Scientist: The target is an HNH domain-containing protein from Acidobacteriota, possibly just one domain of it: MPYKDAETQKAYLRAYDREYYKKNRERLLEKQKEKNKRYLEKVGAWLNELKKGLSCSRCSESHPATLQFHHRDPNEKEFSVSMFRRGKYSKERILAEIAKCEVICANCHAKEHWGYLYE

The starting design is a 93-residue minibinder: QEIEILRKYAEALVESSDNGEGTKIGPFDDEESEFADDPSDIYYVDGKFYLIYAETKEELENGSAAVIELTDEEALELVLQFIDIEEAEEYIQ

Structure prediction before any mutation:
Amino acid sequence: MPYKDAETQKAYLRAYDREYYKKNRERLLEKQKEKNKRYLEKVGAWLNELKKGLSCSRCSESHPATLQFHHRDPNEKEFSVSMFRRGKYSKERILAEIAKCEVICANCHAKEHWGYLYE
Amino acid sequence: QEIEILRKYAEALVESSDNGEGTKIGPFDDEESEFADDPSDIYYVDGKFYLIYAETKEELENGSAAVIELTDEEALELVLQFIDIEEAEEYIQ
Repeated sequence: MPYKDAETQKAYLRAYDREYYKKNRERLLEKQKEKNKRYLEKVGAWLNELKKGLSCSRCSESHPATLQFHHRDPNEKEFSVSMFRRGKYSKERILAEIAKCEVICANCHAKEHWGYLYE
Repeated sequence: QEIEILRKYAEALVESSDNGEGTKIGPFDDEESEFADDPSDIYYVDGKFYLIYAETKEELENGSAAVIELTDEEALELVLQFIDIEEAEEYIQ
């Protein structure tokens, strides 16, 4: 971020709270929502392509629609798998979190869960 | 309410940052995100939410970015594109 210093950042925000931006704010907010949508589409596309290279660790299933990420150790979890598609985290951070996960298909996960509940 | 949760989340991020007066609250966690060709940052400074809007990284780096003070409702709408309210609540704790 070009404004890392607290006093510089604060001064920048104050100085740029101008009447021009207040007048144009609705248009700029609408453009921002569209930019966010395009950004999230890029994140989703990237994750979908990544999943095409993966397969279930328990069986031969490899279709991306069935594959799930599950943390091996809850204590190593830094953020939820649900956040991968939210665009908050970089590719590098998502890949590091995926490395903490086992990839298993929905069927194998359901079978494991059944065994856990009913042994 | 969701707005109250958002404010507590933002204040928690300020508390944990090197910048105790204000901080970025989303949507991008680091400067090197390959997803963020166009910068899109929401800041919380002195109890107020701001959007730094730029069409290009050049505009941001040149100081040509628009700075828009957001209402609480506008900030909530933008932040919820990127984070679930449950995730925000978890962070506060």

How does it sit?

Colleague: Its strands lie against target L13, Y16, L28 and Q32, and its third helix meets target L29, K33 and N36. Acidic binder side chains pair with the target's lysines and arginines, while a long loop reaches target Y39 and K88. Every structure and outcome here comes from computational prediction, with no assay behind it. We compare each design with the parent, meaning the best so far.

Scientist: Take E21Y with F35S, both in loops. Binder E21 pairs with target K10 but sits near the like charge of E7, and binder F35 rests on target Y39, V43, W46 and K91. Do these swaps cost us any binding?

Colleague: No, the design is predicted to gain binding, and it becomes the parent. The new tyrosine hydrogen-bonds to the backbone of target Y3 and lies on D5, A6 and Q9, while the serine only grazes target Y39. Binder D38 and S40 now bond with target K35. Relieving charge repulsion may help, as may letting the loop resettle, but neither swap can take the credit alone.

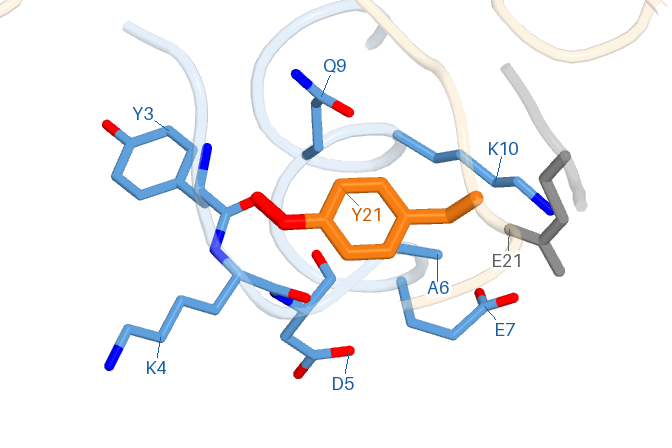
E21Y near target Y3, A6, E7 and K10, with the old side chain gray, the new one orange and target residues blue. These views use one predicted model apiece and draw its polar contacts as dashes; the text goes by what most predictions agree on, which may be fewer bonds.

Scientist: Binder P27, in a loop, just brushes target G87 and K88. Tighter or looser after P27L?

Colleague: Neither, by prediction, so the parent stays. Leucine reaches target K35 and Y39, but hydrogen bonds to target K88 and Q32 are lost elsewhere, perhaps cancelling the gain.

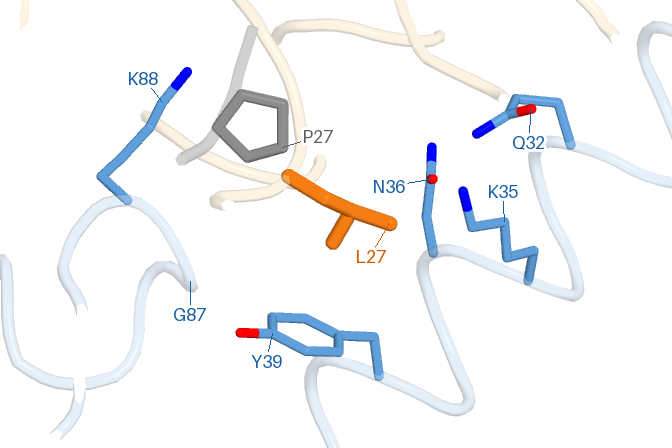
P27L with target K35, Y39, G87 and K88.

Scientist: Binder D30 hydrogen-bonds to target S90, and binder E74 forms a salt bridge with target R25 and touches L29. How would D30L with E74M fare?

Colleague: Likely worse than the parent, in the model. Leucine finds no lasting partner, and methionine lies against target R25 and L29 with no charge to offer. Either lost polar interaction could be responsible.

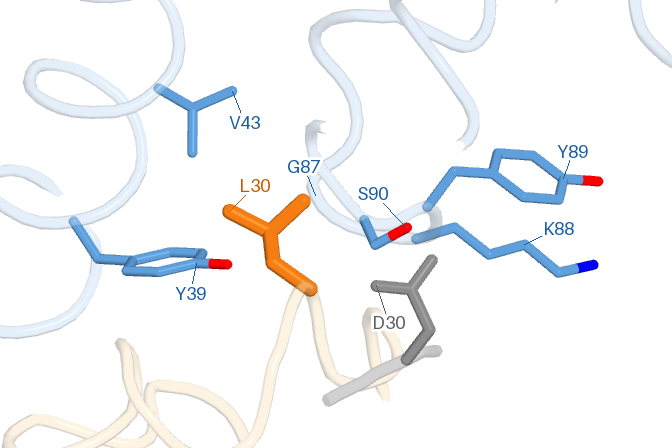
D30L near target K88, Y89 and S90, with the old binder laid onto the new pose.

Scientist: Binder D46, in a loop, forms a salt bridge with target K10. Does D46L enhance binding?

Colleague: No, predicted binding is essentially unaltered, and the swap is not kept. Leucine makes no steady contact, so that bridge appears dispensable, as solvent-exposed ones often are.

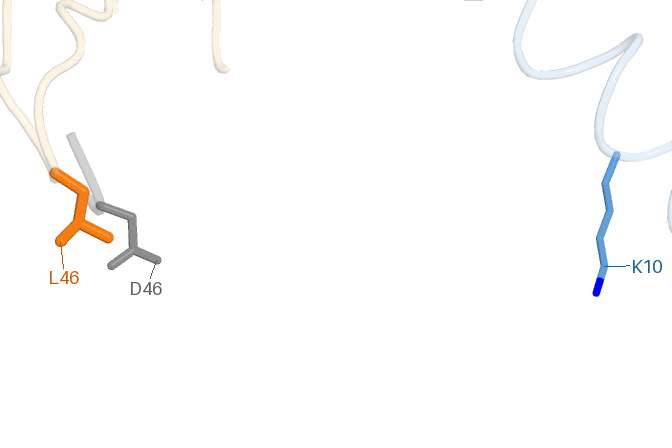
D46L beside target K10.

Scientist: Binder N62 has no regular target partner, and binder L70 skims target R25 and L29. Is N62H with L70W better, worse or a tie?

Colleague: Worse, as computed. Histidine stays off the target. Tryptophan settles on target L29, but binder D38 loses its bridge to target K35, and binder V45 leaves target L13. The bulky ring may disturb the fit, though the histidine could contribute too.

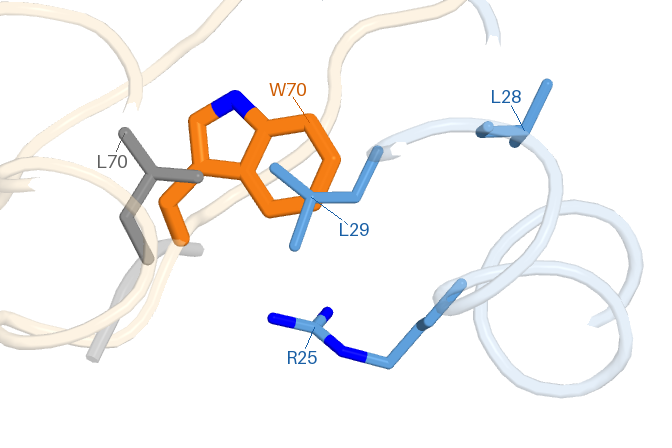
L70W with target R25, L28 and L29.

Scientist: Binder D38 bridges to target K35 and hydrogen-bonds to Q32, while binder A66 touches target Y21. What follows from D38E with A66K?

Colleague: Predicted binding becomes weaker. Lysine still touches target Y21. The longer acid bridges to target K31 instead, holding K35 through a backbone hydrogen bond, and binder Y53 and A54 lose their contacts with target K35. Reach may matter as well as charge, although this pair cannot isolate that.

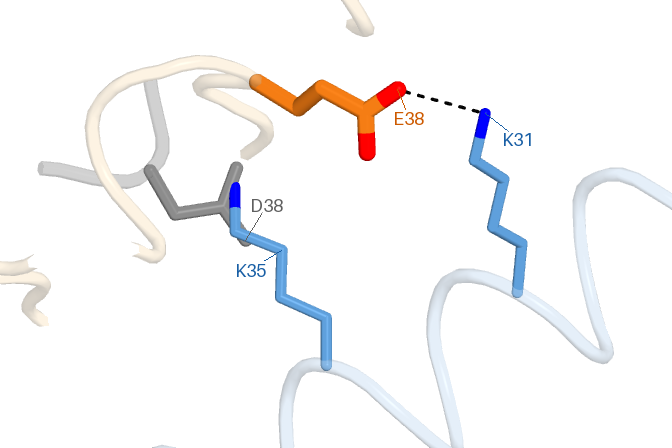
D38E with target K31 and K35, with the old binder laid onto the new pose.

Scientist: Binder L51, on the third strand, rests against target Q32. Does L51M cost us anything?

Colleague: Yes, the model predicts a loss of binding. Methionine still meets target Q32, but the nearby binder loop changes its contacts and its D38 no longer bridges to target K35. Branched leucine may support this region better than a flexible chain does.

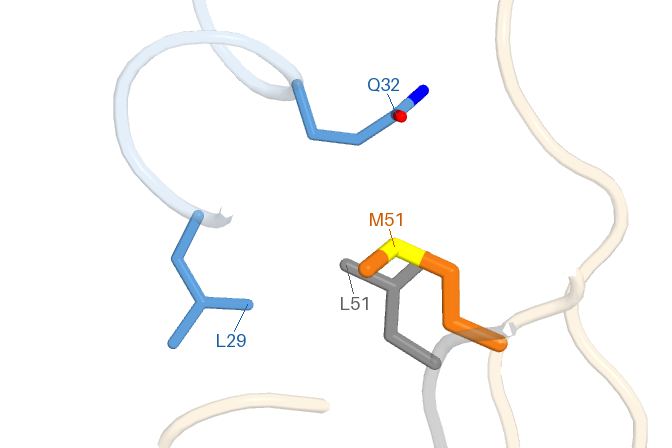
L51M with target L29 and Q32.

Scientist: Binder E55 pairs with target K31, and the backbone of binder A65 hydrogen-bonds to target Y16. Tighter or looser with E55Y and A65V?

Colleague: Far looser, by prediction, and the pose shifts. Valine touches target Y12, tyrosine finds no stable contact, and binder Y53 slides off target K31 and Q32. The salt bridge may have held the binder in register, but the valine could also move it.

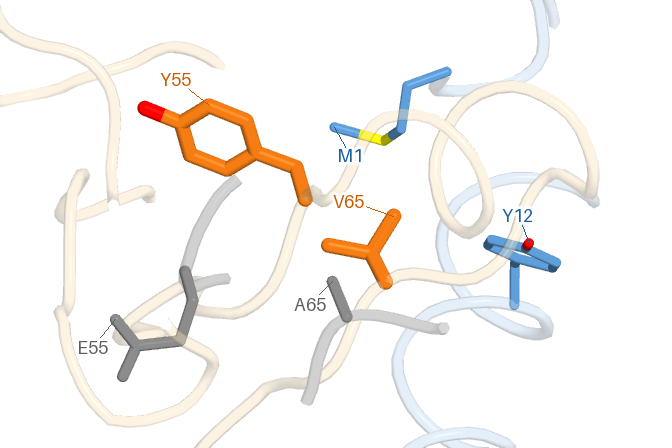
A65V and E55Y with target M1 and Y12, with the old binder laid onto the new pose.

Scientist: Back to binder P27, at the fringe of target G87 and K88. How would P27D fare?

Colleague: Likely on par with the parent in the model, so proline stays. Aspartate only grazes target K88 and forms no salt bridge. With leucine also neutral, this position seems tolerant.

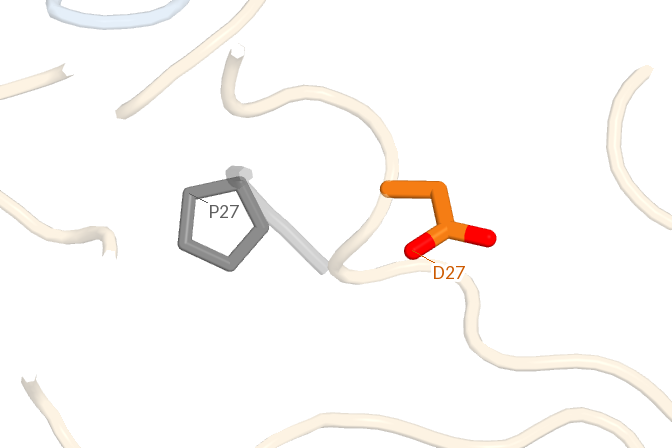
P27D, with the old binder laid onto the new pose and no target residue close enough to draw.

Scientist: Binder G63 lightly touches target Y12 and Y16. Does G63S enhance binding?

Colleague: No, predicted binding is diminished. Serine meets target Y3, but binder V45 comes off target L13, and binder D38 and Y53 lose contacts with target K35. Glycine may allow a backbone shape or close approach that a side chain hinders.

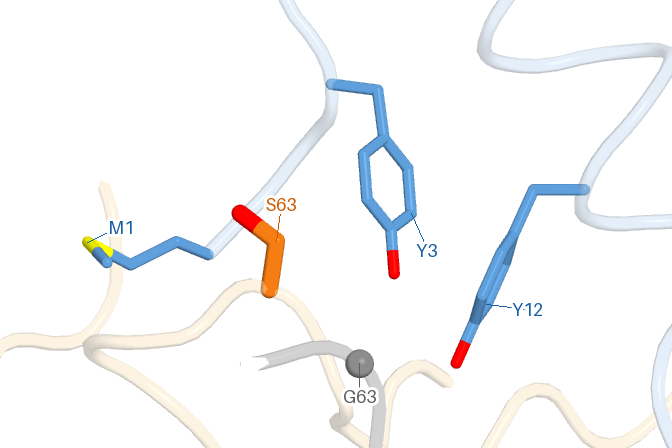
G63S with target M1, Y3 and Y12.

Scientist: Binder Y53, on the third strand, lies across target L28, K31, Q32 and K35. Is Y53F better, worse or a tie?

Colleague: A predicted tie, leaving the parent in place. Phenylalanine covers the same residues, which suggests that the ring does the work and the hydroxyl adds little.

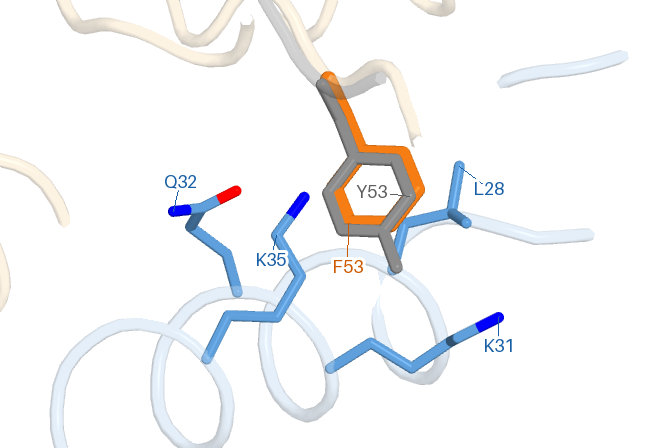
Y53F against target L28, K31, Q32 and K35.

Scientist: Binder E34 bridges to target K91 and touches Y39, and binder V45 sits on target L13. What does E34G with V45I do to binding?

Colleague: Computed binding is about unchanged, so neither swap is kept. Glycine gives up the glutamate's contacts, while isoleucine keeps target L13 and adds M1 and Q9. Both could be harmless, or a loss could offset a gain.

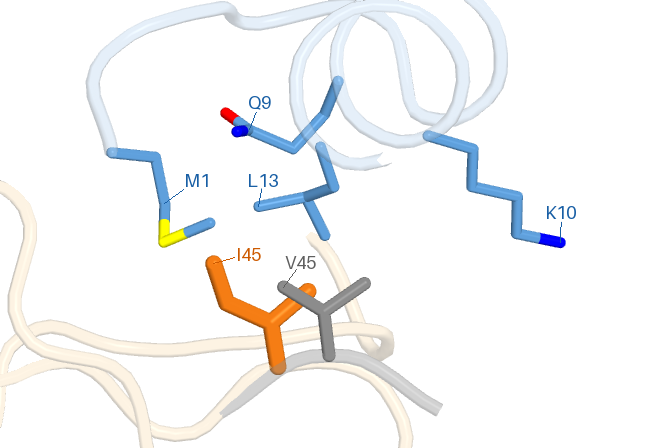
V45I with target M1, Q9, K10 and L13.

Scientist: In the second helix, binder L60 rests on target M1, and binder E61 just brushes it. Do L60A and E61Q cost us anything?

Colleague: Yes, binding is predicted to fall. Neither new residue holds onto the target, and binder D38 and S40 lose their bonds to target K35. That distant change hints at an indirect effect of one swap or both.

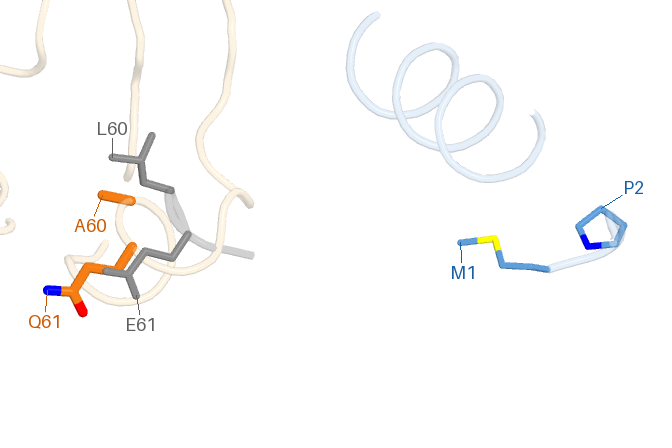
L60A and E61Q near target M1 and P2.

Scientist: Binder L70 again, in its loop at the edge of target R25 and L29. Tighter or looser after L70E?

Colleague: Much looser, by prediction, with no reliable placement of the binder and so no contacts to read. The tryptophan design also did worse, so perhaps a moderately sized nonpolar residue is needed to support the binder's own structure here.

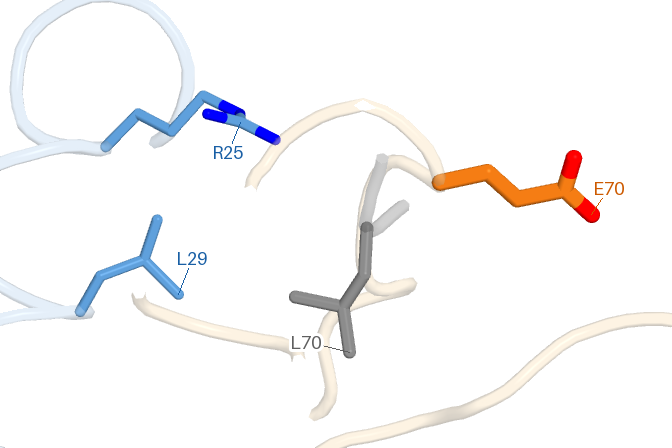
L70E near target R25 and L29, with the variant laid onto the parent's pose.

Scientist: And how would L60M alone fare, given binder L60's contact with target M1?

Colleague: Likely worse than the parent, as modelled. Methionine keeps no steady contact, and binder D38 loses its bridge to target K35. The M1 contact also disappears in designs that tie, so its loss is a poor explanation. Leucine may instead help position its helix.

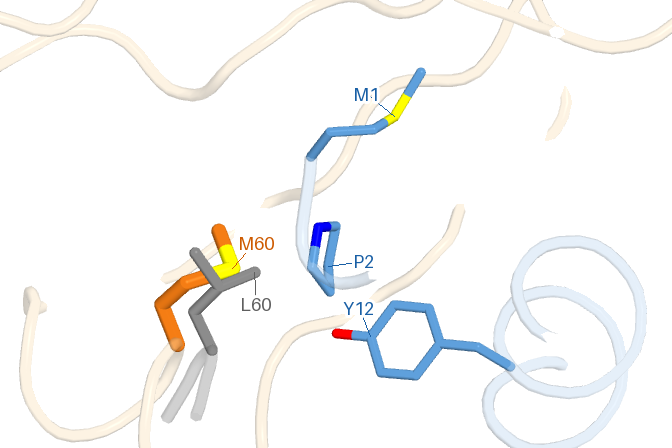
L60M near target M1, P2 and Y12.

Scientist: Binder Q81, in the third helix, touches and hydrogen-bonds to target N36. Does Q81R enhance binding?

Colleague: Yes, predicted binding is enhanced, and this becomes the parent. Arginine lies along target N36, Y39, L40 and R86, and binder F28 and D30 gain backbone hydrogen bonds with target K88. No salt bridge appears for the arginine, so its long chain probably helps by spanning the target's helix and loop.

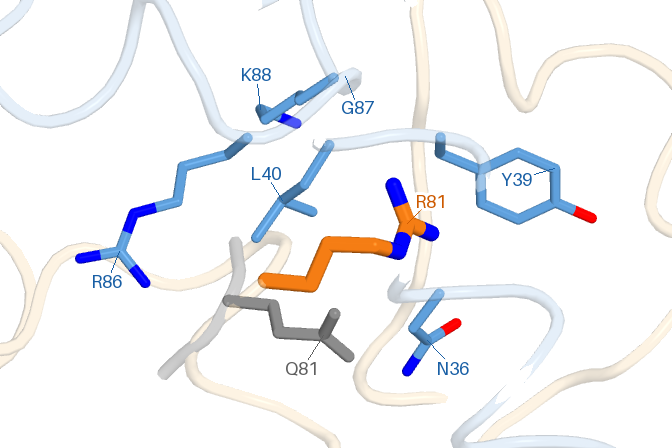
Q81R with target N36, Y39, L40 and R86, with the old binder laid onto the new pose.

Scientist: Binder S16, in the first helix, has no consistent target contact. Is S16A better, worse or a tie?

Colleague: A tie in the prediction, so serine stays. Alanine makes no steady contact either, which fits a position away from the interface.

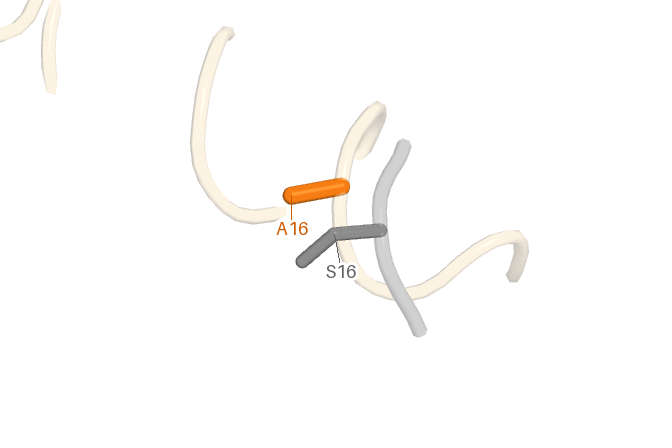
S16A, with no target residue close enough to draw.

Scientist: Binder E55 still forms its salt bridge with target K31. What is the consequence of E55Q?

Colleague: Predicted binding becomes far weaker, and the model cannot place the binder with confidence. Glutamine keeps roughly the same shape but drops the charge. Together with the design carrying E55Y, this suggests that the charge pair anchors the pose.

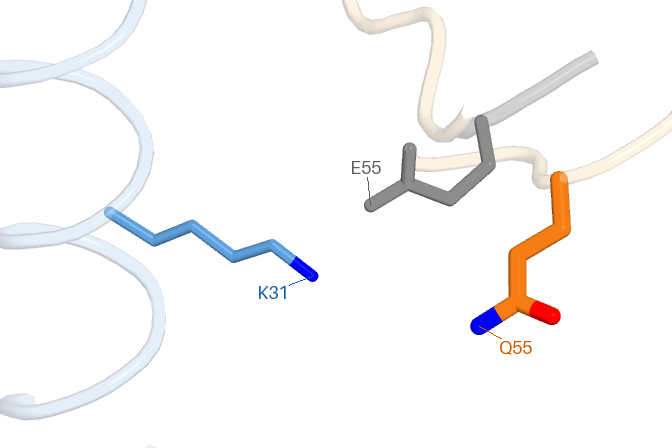
E55Q beside target K31.

Scientist: Which design comes out best overall?

Colleague: The one carrying E21Y, F35S and Q81R. It has a confidently modelled interface and is predicted to bind far better than the start: QEIEILRKYAEALVESSDNGYGTKIGPFDDEESESADDPSDIYYVDGKFYLIYAETKEELENGSAAVIELTDEEALELVLRFIDIEEAEEYIQ

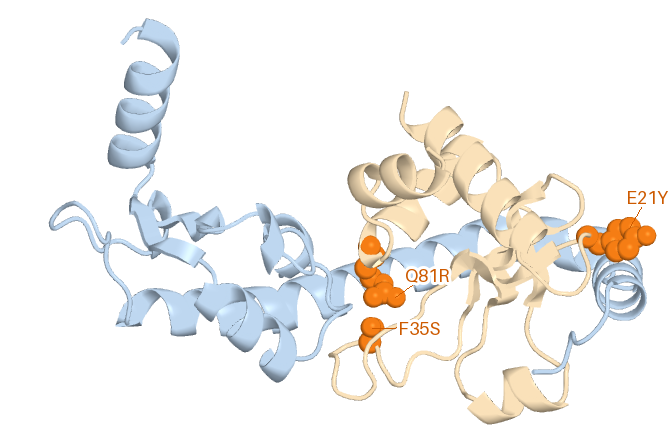
The final complex, with the target pale blue, the binder pale orange and side chains that differ from the start as orange spheres.

Scientist: So what does this target want from a binder?

Colleague: The predictions favor a close fit along the target helix from R25 to L40. They want an acid at binder 55 for target K31, an aromatic ring at binder 53, and leucine at binder 51. Aspartate at binder 38 also looks valuable, since its bridge to target K35 vanishes in many weaker designs. Long arginine at binder 81 suits the patch around target Y39 and L40, and tyrosine at binder 21 with serine at 35 is favored as a pair. Nonpolar binder residues 45 and 67 cover target L13.

The predictions argue against neutralizing binder E55, putting an acid at binder 70, replacing binder L60 or G63, or making binder D30 and E74 nonpolar together. Binder positions 16, 27 and 46 tolerate the swaps tried. A salt bridge can be central or dispensable here, and a new contact is of little use if it unsettles the rest of the interface.